Q: How does a nanobody grip a patch of helices and loops where tryptophans and other greasy side chains lie among acids and bases? The site belongs to a flavoprotein domain-containing protein from Neoptera, and the sequence may be just one domain.

Target: MPHVLIACSASVAAIKIPDIISQLVQKNICATLVVTEASKHFLDVDKIRNDFKIDVYTDQNEWDAWKTRGDPVLHIELSKKADLLVLAPLSANTMAKVSTGICDNLLTCIVRAWNVSKPVLFCPSMNTQMWNHPVTKDQVDKLASWGYYLIPPIVKTLMCGDHGIGAMAEVETIVNQILEKLNN

Starting nanobody: QVQLQESGGGSVQPGGSLTLSCAASGYTSGITRSGWFRQAPGKENEGVAAIWRASGSATYADSVKGRFTISRDNAKDTVYLRMNSLKPEDTAIYYCASIAMSPSGQDATSYWGQGTQVTVSS

Modelled complex:
């Protein structure tokens, strides 16, 4: 049974993560969710665990799991378990960390430990000014040079009323790309 | 392989201070996170503090917040625990631990020191 690891960083687009999980579960795809501390402003972690009966991990879970000699290292266990990694939403801050190899939370450690032979999809989500910043192209190109697959941001009216490119791709687009990469 | 050696333990009166050091040797470039744990007699291990090597971001147990500070010197491959305002309940063997990723990045394991005794009593 295919297993997808969804790694969620802080963006208003995180409110769409339950929709992605729902579609994967309906297609009999196992899902695990990892969230950054900042993304909790947009997600009810306990509700997601209860509604979908999936594992949801936070930095606190990795701290709590580190108790004694011989305990498994959580970010290694999660990276080995999954067939495909989806970085969705991928905030500007987290994309910068990933592109430089920084490991300073559960999500960034998973990416750093990820077996390059398995697919990684990344779904940027940031405001239009951040998307148009020259460093963003450099970071996207860097991730693509590692073989990671960009699911491009779209034009959308954001919750604050702003309009422009930078919103995370539609749920259906992300799910279809997941299915495509799992079948390869 | 990573080897960890603690130092700086000892006896101190309540209200006193100690600084523990943890020197790492071997494959230290793979270390991503280090921490201090303690075990009082008859008690389970308790996480005290942890620090991310790259960012220096730290986490503390509630029982030591405001009194203990974890820091690191990446050039010396050393992690420190500065313990202020020590209380009798801080008496324990303190263990340094680090998580290190393999050179391939596909595996990681934790490494532990042998421990150093801290005793707080009048």
């Amino acid at each position: 049974m295919p297993h997808v690891l969804i790694a969620c960083s802080a963006s208003v687009a995180a409110i769409k993560i339950p929709d992605i999980i729902s579609q994967l579960v309906q297609k009999n795809i196992c899902a695990t969710l990892v969230v950054t501390e900042a993304s909790k402003h947009f997600l009810d972690v306990d509700k997601i665990r209860n509604d979908f009966k999936i594992d949801v991990y936070t930095d606190q879970n990795e701290w709590d799991a580190w108790k004694t000699r011989g305990d498994p290292v959580l970010h290694i266990e999660l990276s080995k378990k999954a067939d495909l990694l989806v970085l969705a939403p991928l905030s500007a801050n987290t994309m910068a960390k990933v592109s430089t190899g920084i490991c300073d939370n559960l999500l960034t450690c998973i990416v750093r430990a990820w077996n390059v032979s398995k697919p990684v999809l990344f779904c940027p989500s940031m405001n239009t000014q951040m998307w148009n910043h020259p460093v963003t192209k450099d970071q996207v190109d860097k991730l693509a040079s590692w073989g990671y697959y960009l699911i491009p941001p779209i034009v959308k009216t954001l919750m604050c009323g702003d309009h422009g490119i930078g919103a995370m791709a539609e749920v259906e687009t992300i799910v279809n790309q997941i299915l495509e990469k799992l079948n390869n | 392989q990573v080897q960890l050696q603690e130092s700086g333990g000892g006896s101190v009166q309540p209200g006193g201070s100690l600084t523990l050091s943890c020197a790492a040797s071997g494959y230290t470039s793979g270390i991503t996170r280090s921490g201090w744990f303690r075990q009082a007699p008859g008690k389970e291990n308790e996480g005290v503090a942890a620090i991310w090597r790259a960012s220096g971001s730290a986490t503390y147990a509630d029982s030591v917040k405001g009194r203990f500070t974890i820091s690191r010197d990446n050039a010396k491959d050393t992690v420190y625990l500065r313990m202020n305002s020590l209380k009798p309940e801080d008496t324990a063997i303190y263990y340094c631990a680090s998580i290190a990723m393999s050179p391939s990045g596909q595996d990681a394991t934790s490494y532990w020191g042998q421990g150093t005794q801290v005793t707080v009593s009048s």

A: It has to cover nonpolar surface while leaving polar groups a partner or access to water. All structures and binding effects here are computed, not measured. Numbering runs sequentially along each chain, with no antibody scheme.

At the start, the binder's R33, F37, A97, I99 and W112 surround the target's W66, while its A50 and T59 meet target W63. Binder W52 lies against the target's C103 to N105 loop, and binder D107 forms a salt bridge with target K80.

Q: What does T32I+S98R do, in CDR1 and CDR3?

A: Predicted affinity is much higher, and this becomes the best design so far. T32 only grazes the target's C103, whereas I32 rests against it, plausibly because a larger nonpolar side chain suits cysteine. Position 98 has little contact with target W66 as either serine or arginine, and binder M101 loses target R112. The contacts point toward I32, but this variant cannot separate the substitutions.

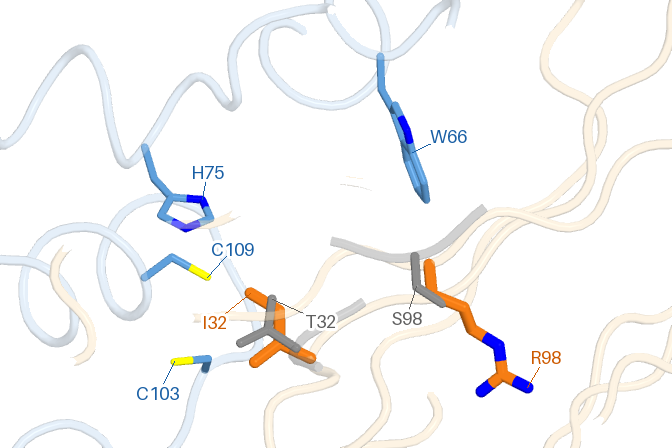
T32I+S98R near target W66, H75, C103 and C109, with old side chains gray, new ones orange and target residues blue. Each close-up shows one of several predicted models, with close polar atoms joined by dashes; the text follows the consensus of the predictions, so the two can differ.

Q: And S55T, in CDR2?

A: The predicted effect is positive, so T55 is carried forward. Serine hardly reaches the target's D104, and threonine sits against it. The added methyl group may improve the fit in this design while keeping a small, polar side chain beside the acid.

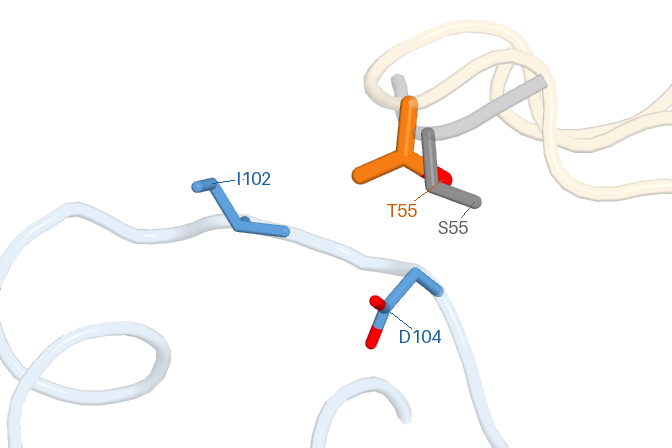
S55T beside target I102 and D104.

Q: What about T55H at the same position?

A: Predicted affinity is much lower, and threonine stays. Histidine touches the target's I102 as well as D104, but contacts shift elsewhere. Binder R33 leaves target W66 for a salt bridge with E62, and binder W112 trades target K67 for W66. The ring may be too bulky to fit without moving the nanobody.

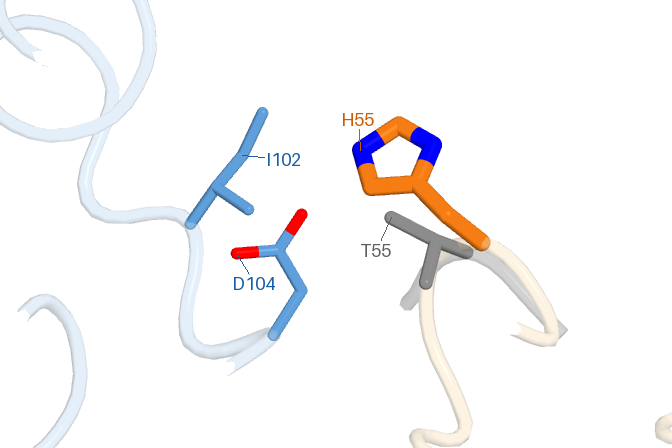
T55H with target I102 and D104.

Q: How does S34D+D107H fare, in CDR1 and CDR3?

A: Its predicted effect is strongly negative, and neither substitution is kept. The variant has no reliable docking, so only the old contacts offer clues. D107H removes the acid paired with the target's K80, while S34D puts a charge where serine skims target W66. Either could be costly.

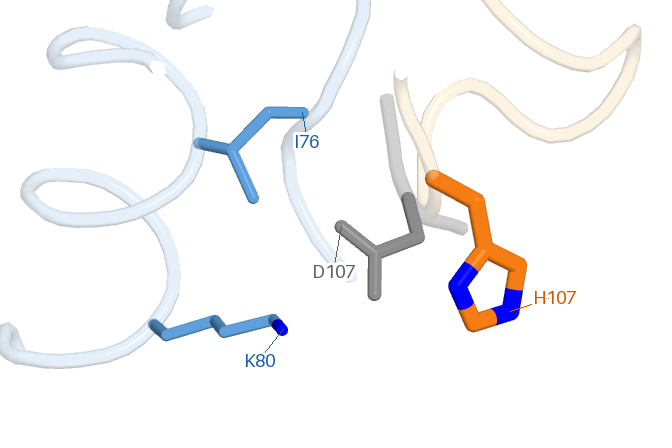
D107H near target I76 and K80.

Q: What happens with W52H, in CDR2?

A: Predicted affinity is far lower, so W52 remains. Tryptophan covers the target's C103, D104, N105 and C109 and hydrogen-bonds to the backbone of D104. With histidine, the binder cannot be placed with confidence. Histidine can also donate a hydrogen bond, but its smaller, more polar ring probably cannot replace that broad surface.

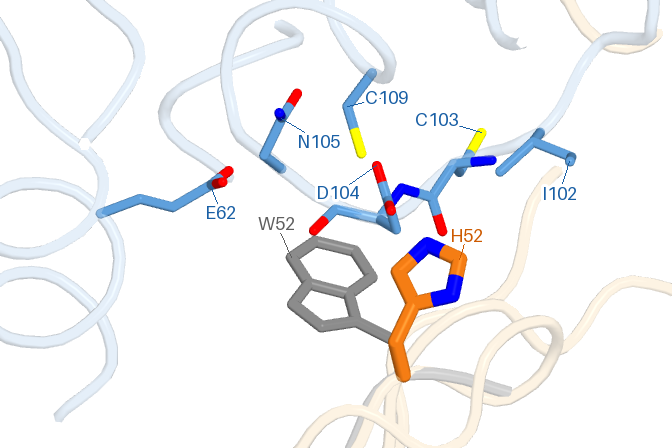
W52H laid onto the earlier design's pose, with target E62, I102, C103, D104, N105 and C109.

Q: And W52F+A97L, in CDR2 and CDR3?

A: The predicted effect is negative, and the pair is dropped. F52 meets the same target residues as tryptophan but lacks the ring NH, and the hydrogen bond to D104 disappears. L97 reaches target W63 in addition to W66. Meanwhile binder R33 moves from W66 to E62, and binder T59 loses W63. The missing bond or crowding by leucine could each explain the result.

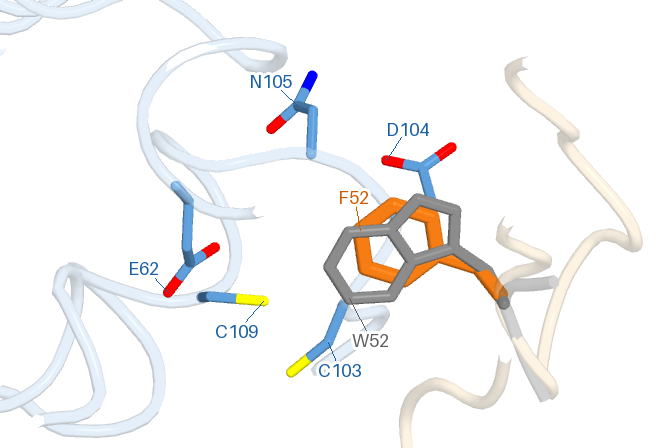
W52F with target E62, C103, D104, N105 and C109.

Q: What does R33K do, in CDR1?

A: Predicted affinity is much lower, and arginine is retained. R33 lies against the target's W66, while the lysine variant yields no trustworthy complex. Both are positively charged, so charge alone seems insufficient. Arginine's longer reach and flat guanidinium group, which suits an aromatic neighbor, may matter.

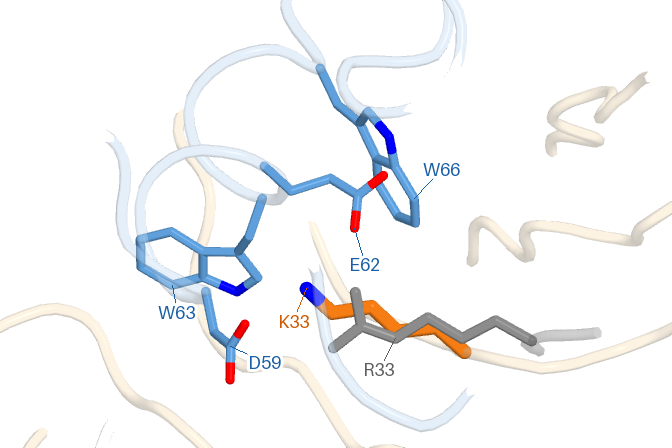
R33K near target D59, E62, W63 and W66.

Q: What about R33F+T55S?

A: This has a strongly negative predicted effect and is set aside. Its placement is uncertain, so there is no sign that phenylalanine takes over arginine's contact with target W66. The variant also gives up the threonine against target D104. Together with R33K, it hints that position 33 needs both arginine's shape and its charge, though the second substitution clouds that inference.

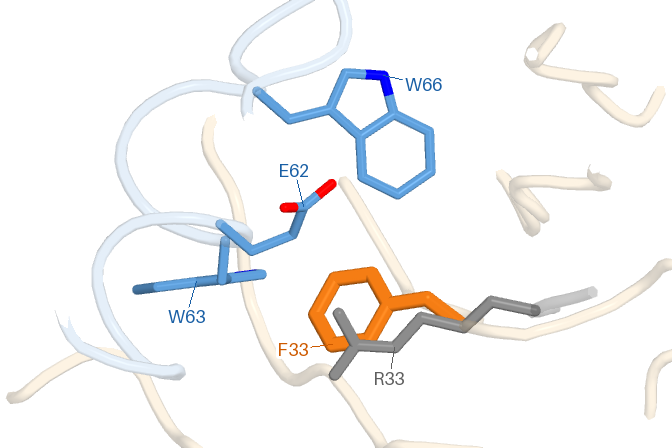
R33F near target E62, W63 and W66.

Q: How does T55P turn out?

A: Predicted affinity is far lower, leaving T55 in place. Threonine rests against the target's D104, but no dependable arrangement emerges with proline. Proline removes both the hydroxyl and the backbone NH and restricts the chain, which could distort the CDR2 loop that also carries W52.

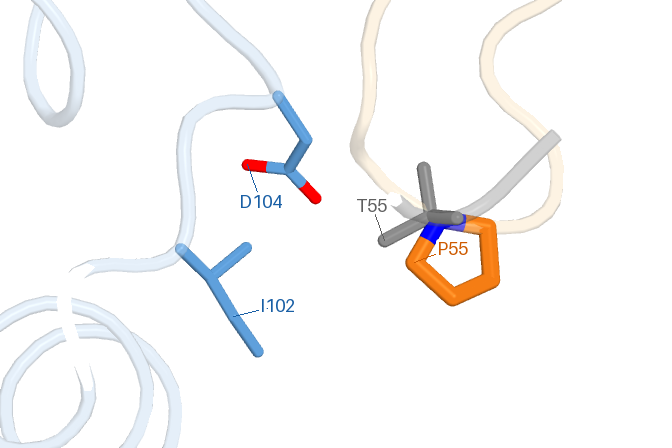
T55P laid onto the earlier design's pose, beside target I102 and D104.

Q: And S34Q+S110D, in CDR1 and CDR3?

A: The predicted effect is strongly negative, so both serines stay. Each lies at the fringe of the target's W66, and the variant's binding mode is unresolved. Larger or charged groups may fit poorly around that ring. Both variants that alter position 34 fare badly, but each carries another substitution, so the blame remains open.

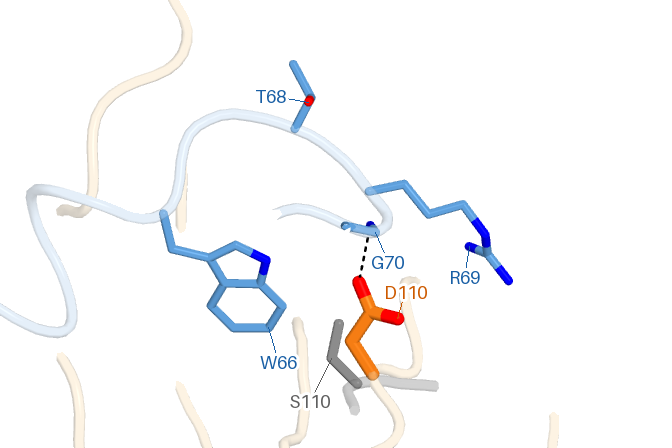
S110D near target W66, T68, R69 and G70.

Q: What does R98S do, restoring the starting residue?

A: Predicted affinity is higher, and this is now the best design so far, carrying T32I and S55T. Both arginine and serine only brush the target's W66, so the contacts do not explain the gain. It does suggest that T32I supplied the benefit of T32I+S98R.

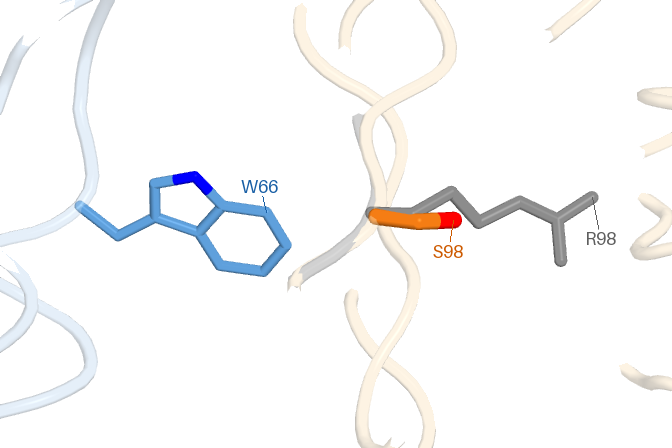
R98S near target W66.

Q: What about T59F, in CDR2?

A: Predicted affinity is much lower, and the substitution is discarded. Threonine touches the target's W63, whereas phenylalanine meets target D59 and Q60 instead. Binder R33 also gains a salt bridge with target E62. The ring probably cannot fit where threonine sits and ends up among polar neighbors that suit it less.

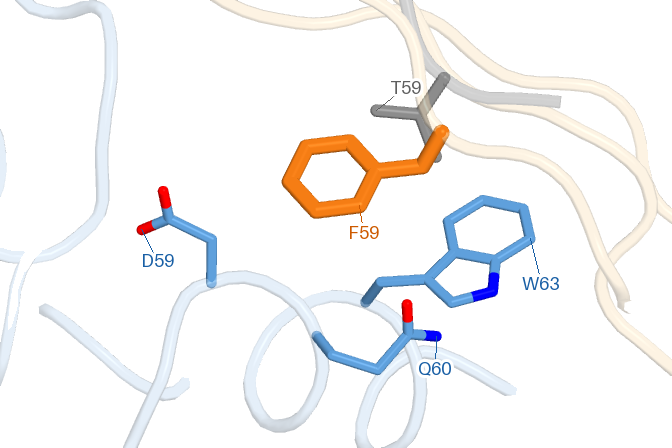
T59F with target D59, Q60 and W63.

Q: And A50I, also in CDR2?

A: Its predicted effect is strongly negative, so alanine stays. A50 contacts the target's W63, and isoleucine extends to W66 too. Binder W112 gains contact with W66, and binder R33 again pairs with target E62. These added contacts do not account for the loss, though the branched side chain may crowd the tryptophans out of their preferred fit.

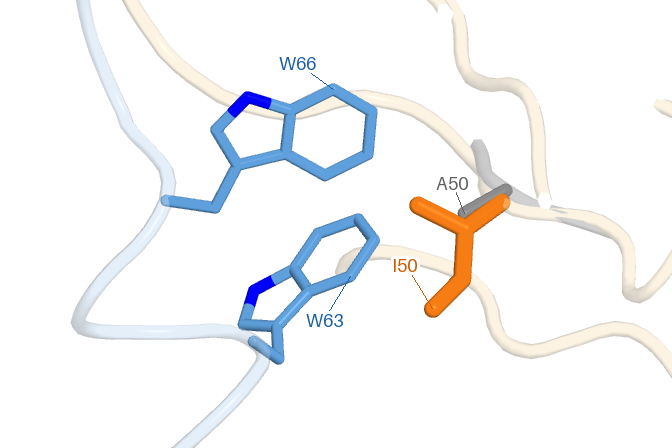
A50I with target W63 and W66.

Q: How does G35K+Q106N fare, in CDR1 and CDR3?

A: Predicted affinity is higher, and both substitutions join the best design so far. Glycine scarcely meets the target's W66. Lysine runs alongside target W63 and W66 and hydrogen-bonds to the backbone of each, its flexible carbon chain suiting the rings and its amino group suiting carbonyl oxygens.

Q106 rests against target N115, while the shorter N106 only skirts that region. Elsewhere, binder S110 and W112 settle against target W66, W112 loses target K67, and R33 pairs with target E62. K35 looks the likelier source of the gain, but neither substitution is tested alone.

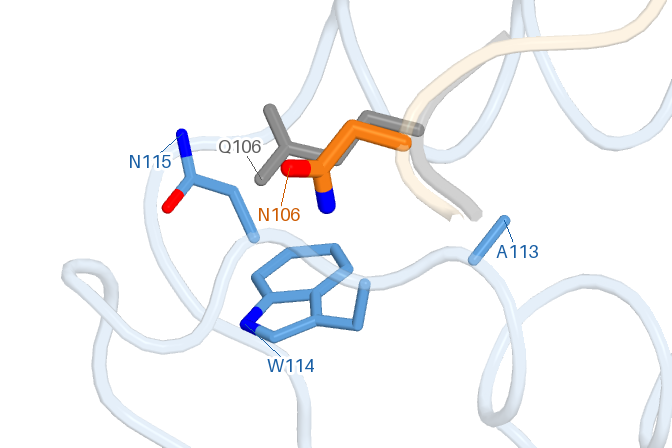
Q106N near target A113, W114 and N115.

Q: What happens with I32R+K35T, both in CDR1?

A: The predicted effect is strongly negative, and I32 and K35 are retained. No convincing complex forms in the prediction. Arginine puts a charge where isoleucine meets the target's C103, and threonine is probably too short to make lysine's bonds to the backbone of target W63 and W66. Either substitution, or both, could be responsible.

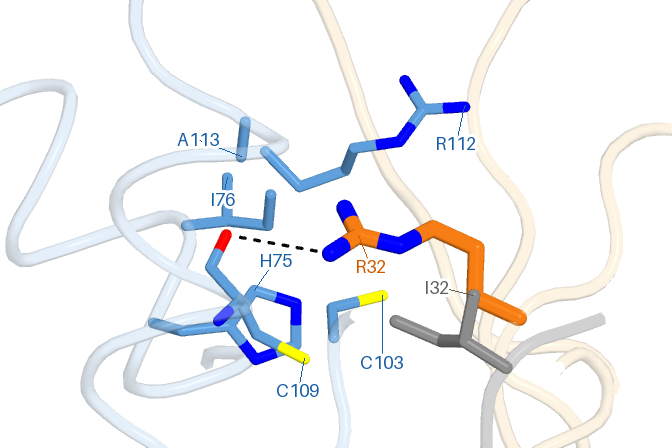
I32R near target H75, I76, C103, C109, R112 and A113.

Q: And T55S on its own?

A: Predicted affinity is essentially unchanged, and the best design so far keeps threonine. Serine draws back from the target's D104, while binder W52 gains target E62 and binder A108 loses target V73. Threonine's earlier advantage thus seems to depend on the surrounding sequence. The result also makes R33F the likelier problem in R33F+T55S, although the background differs.

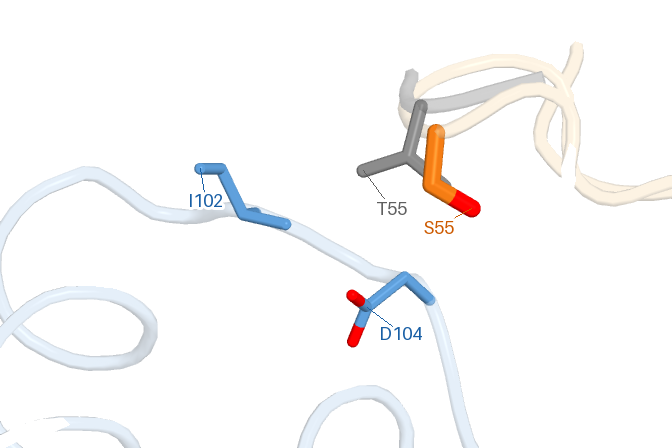
T55S beside target I102 and D104.

Q: Which design is best overall?

A: The one carrying T32I+G35K+S55T+Q106N. Its predicted affinity is much higher than that of the starting nanobody, and its interface is modelled with confidence.

Final nanobody: QVQLQESGGGSVQPGGSLTLSCAASGYTSGIIRSKWFRQAPGKENEGVAAIWRATGSATYADSVKGRFTISRDNAKDTVYLRMNSLKPEDTAIYYCASIAMSPSGNDATSYWGQGTQVTVSS

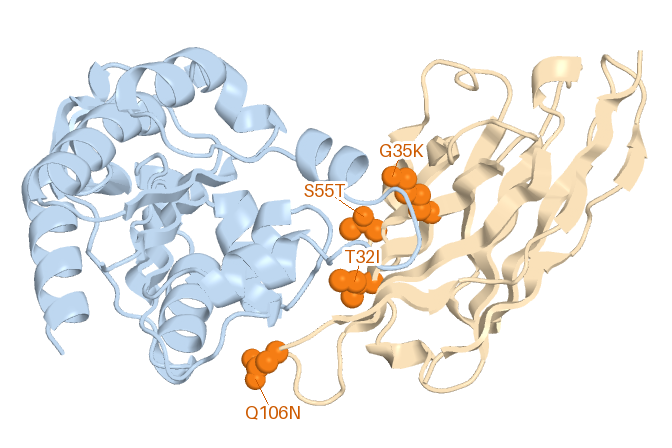
The whole final complex, with the target pale blue, the binder pale orange and side chains that differ from the start as orange spheres.

Q: What does this target want from a binder?

A: The predictions favor a close fit around the target's W63 and W66. The binder's F37, A97, I99 and W112 enclose W66, with small residues at 50 and 59 against W63 and, probably, lysine at 35 to reach the backbone of both. Arginine is preferred at binder position 33, although its salt bridge with target E62 also appears in poorer variants and is no sign of improvement by itself.

At the target's C103 to N105 loop, they favor tryptophan at binder position 52 for its breadth and hydrogen bond, nonpolar isoleucine at 32, and threonine or serine at 55. Serine is preferred to arginine at 98. Keeping an acid at 107 for target K80 and serines at 34 and 110 is prudent, though the evidence comes from paired substitutions.

They disfavor bulk at 50 and 59, histidine or proline at 55, a smaller ring at 52, and lysine in place of R33. A larger side chain can touch more of this target and still lower predicted affinity.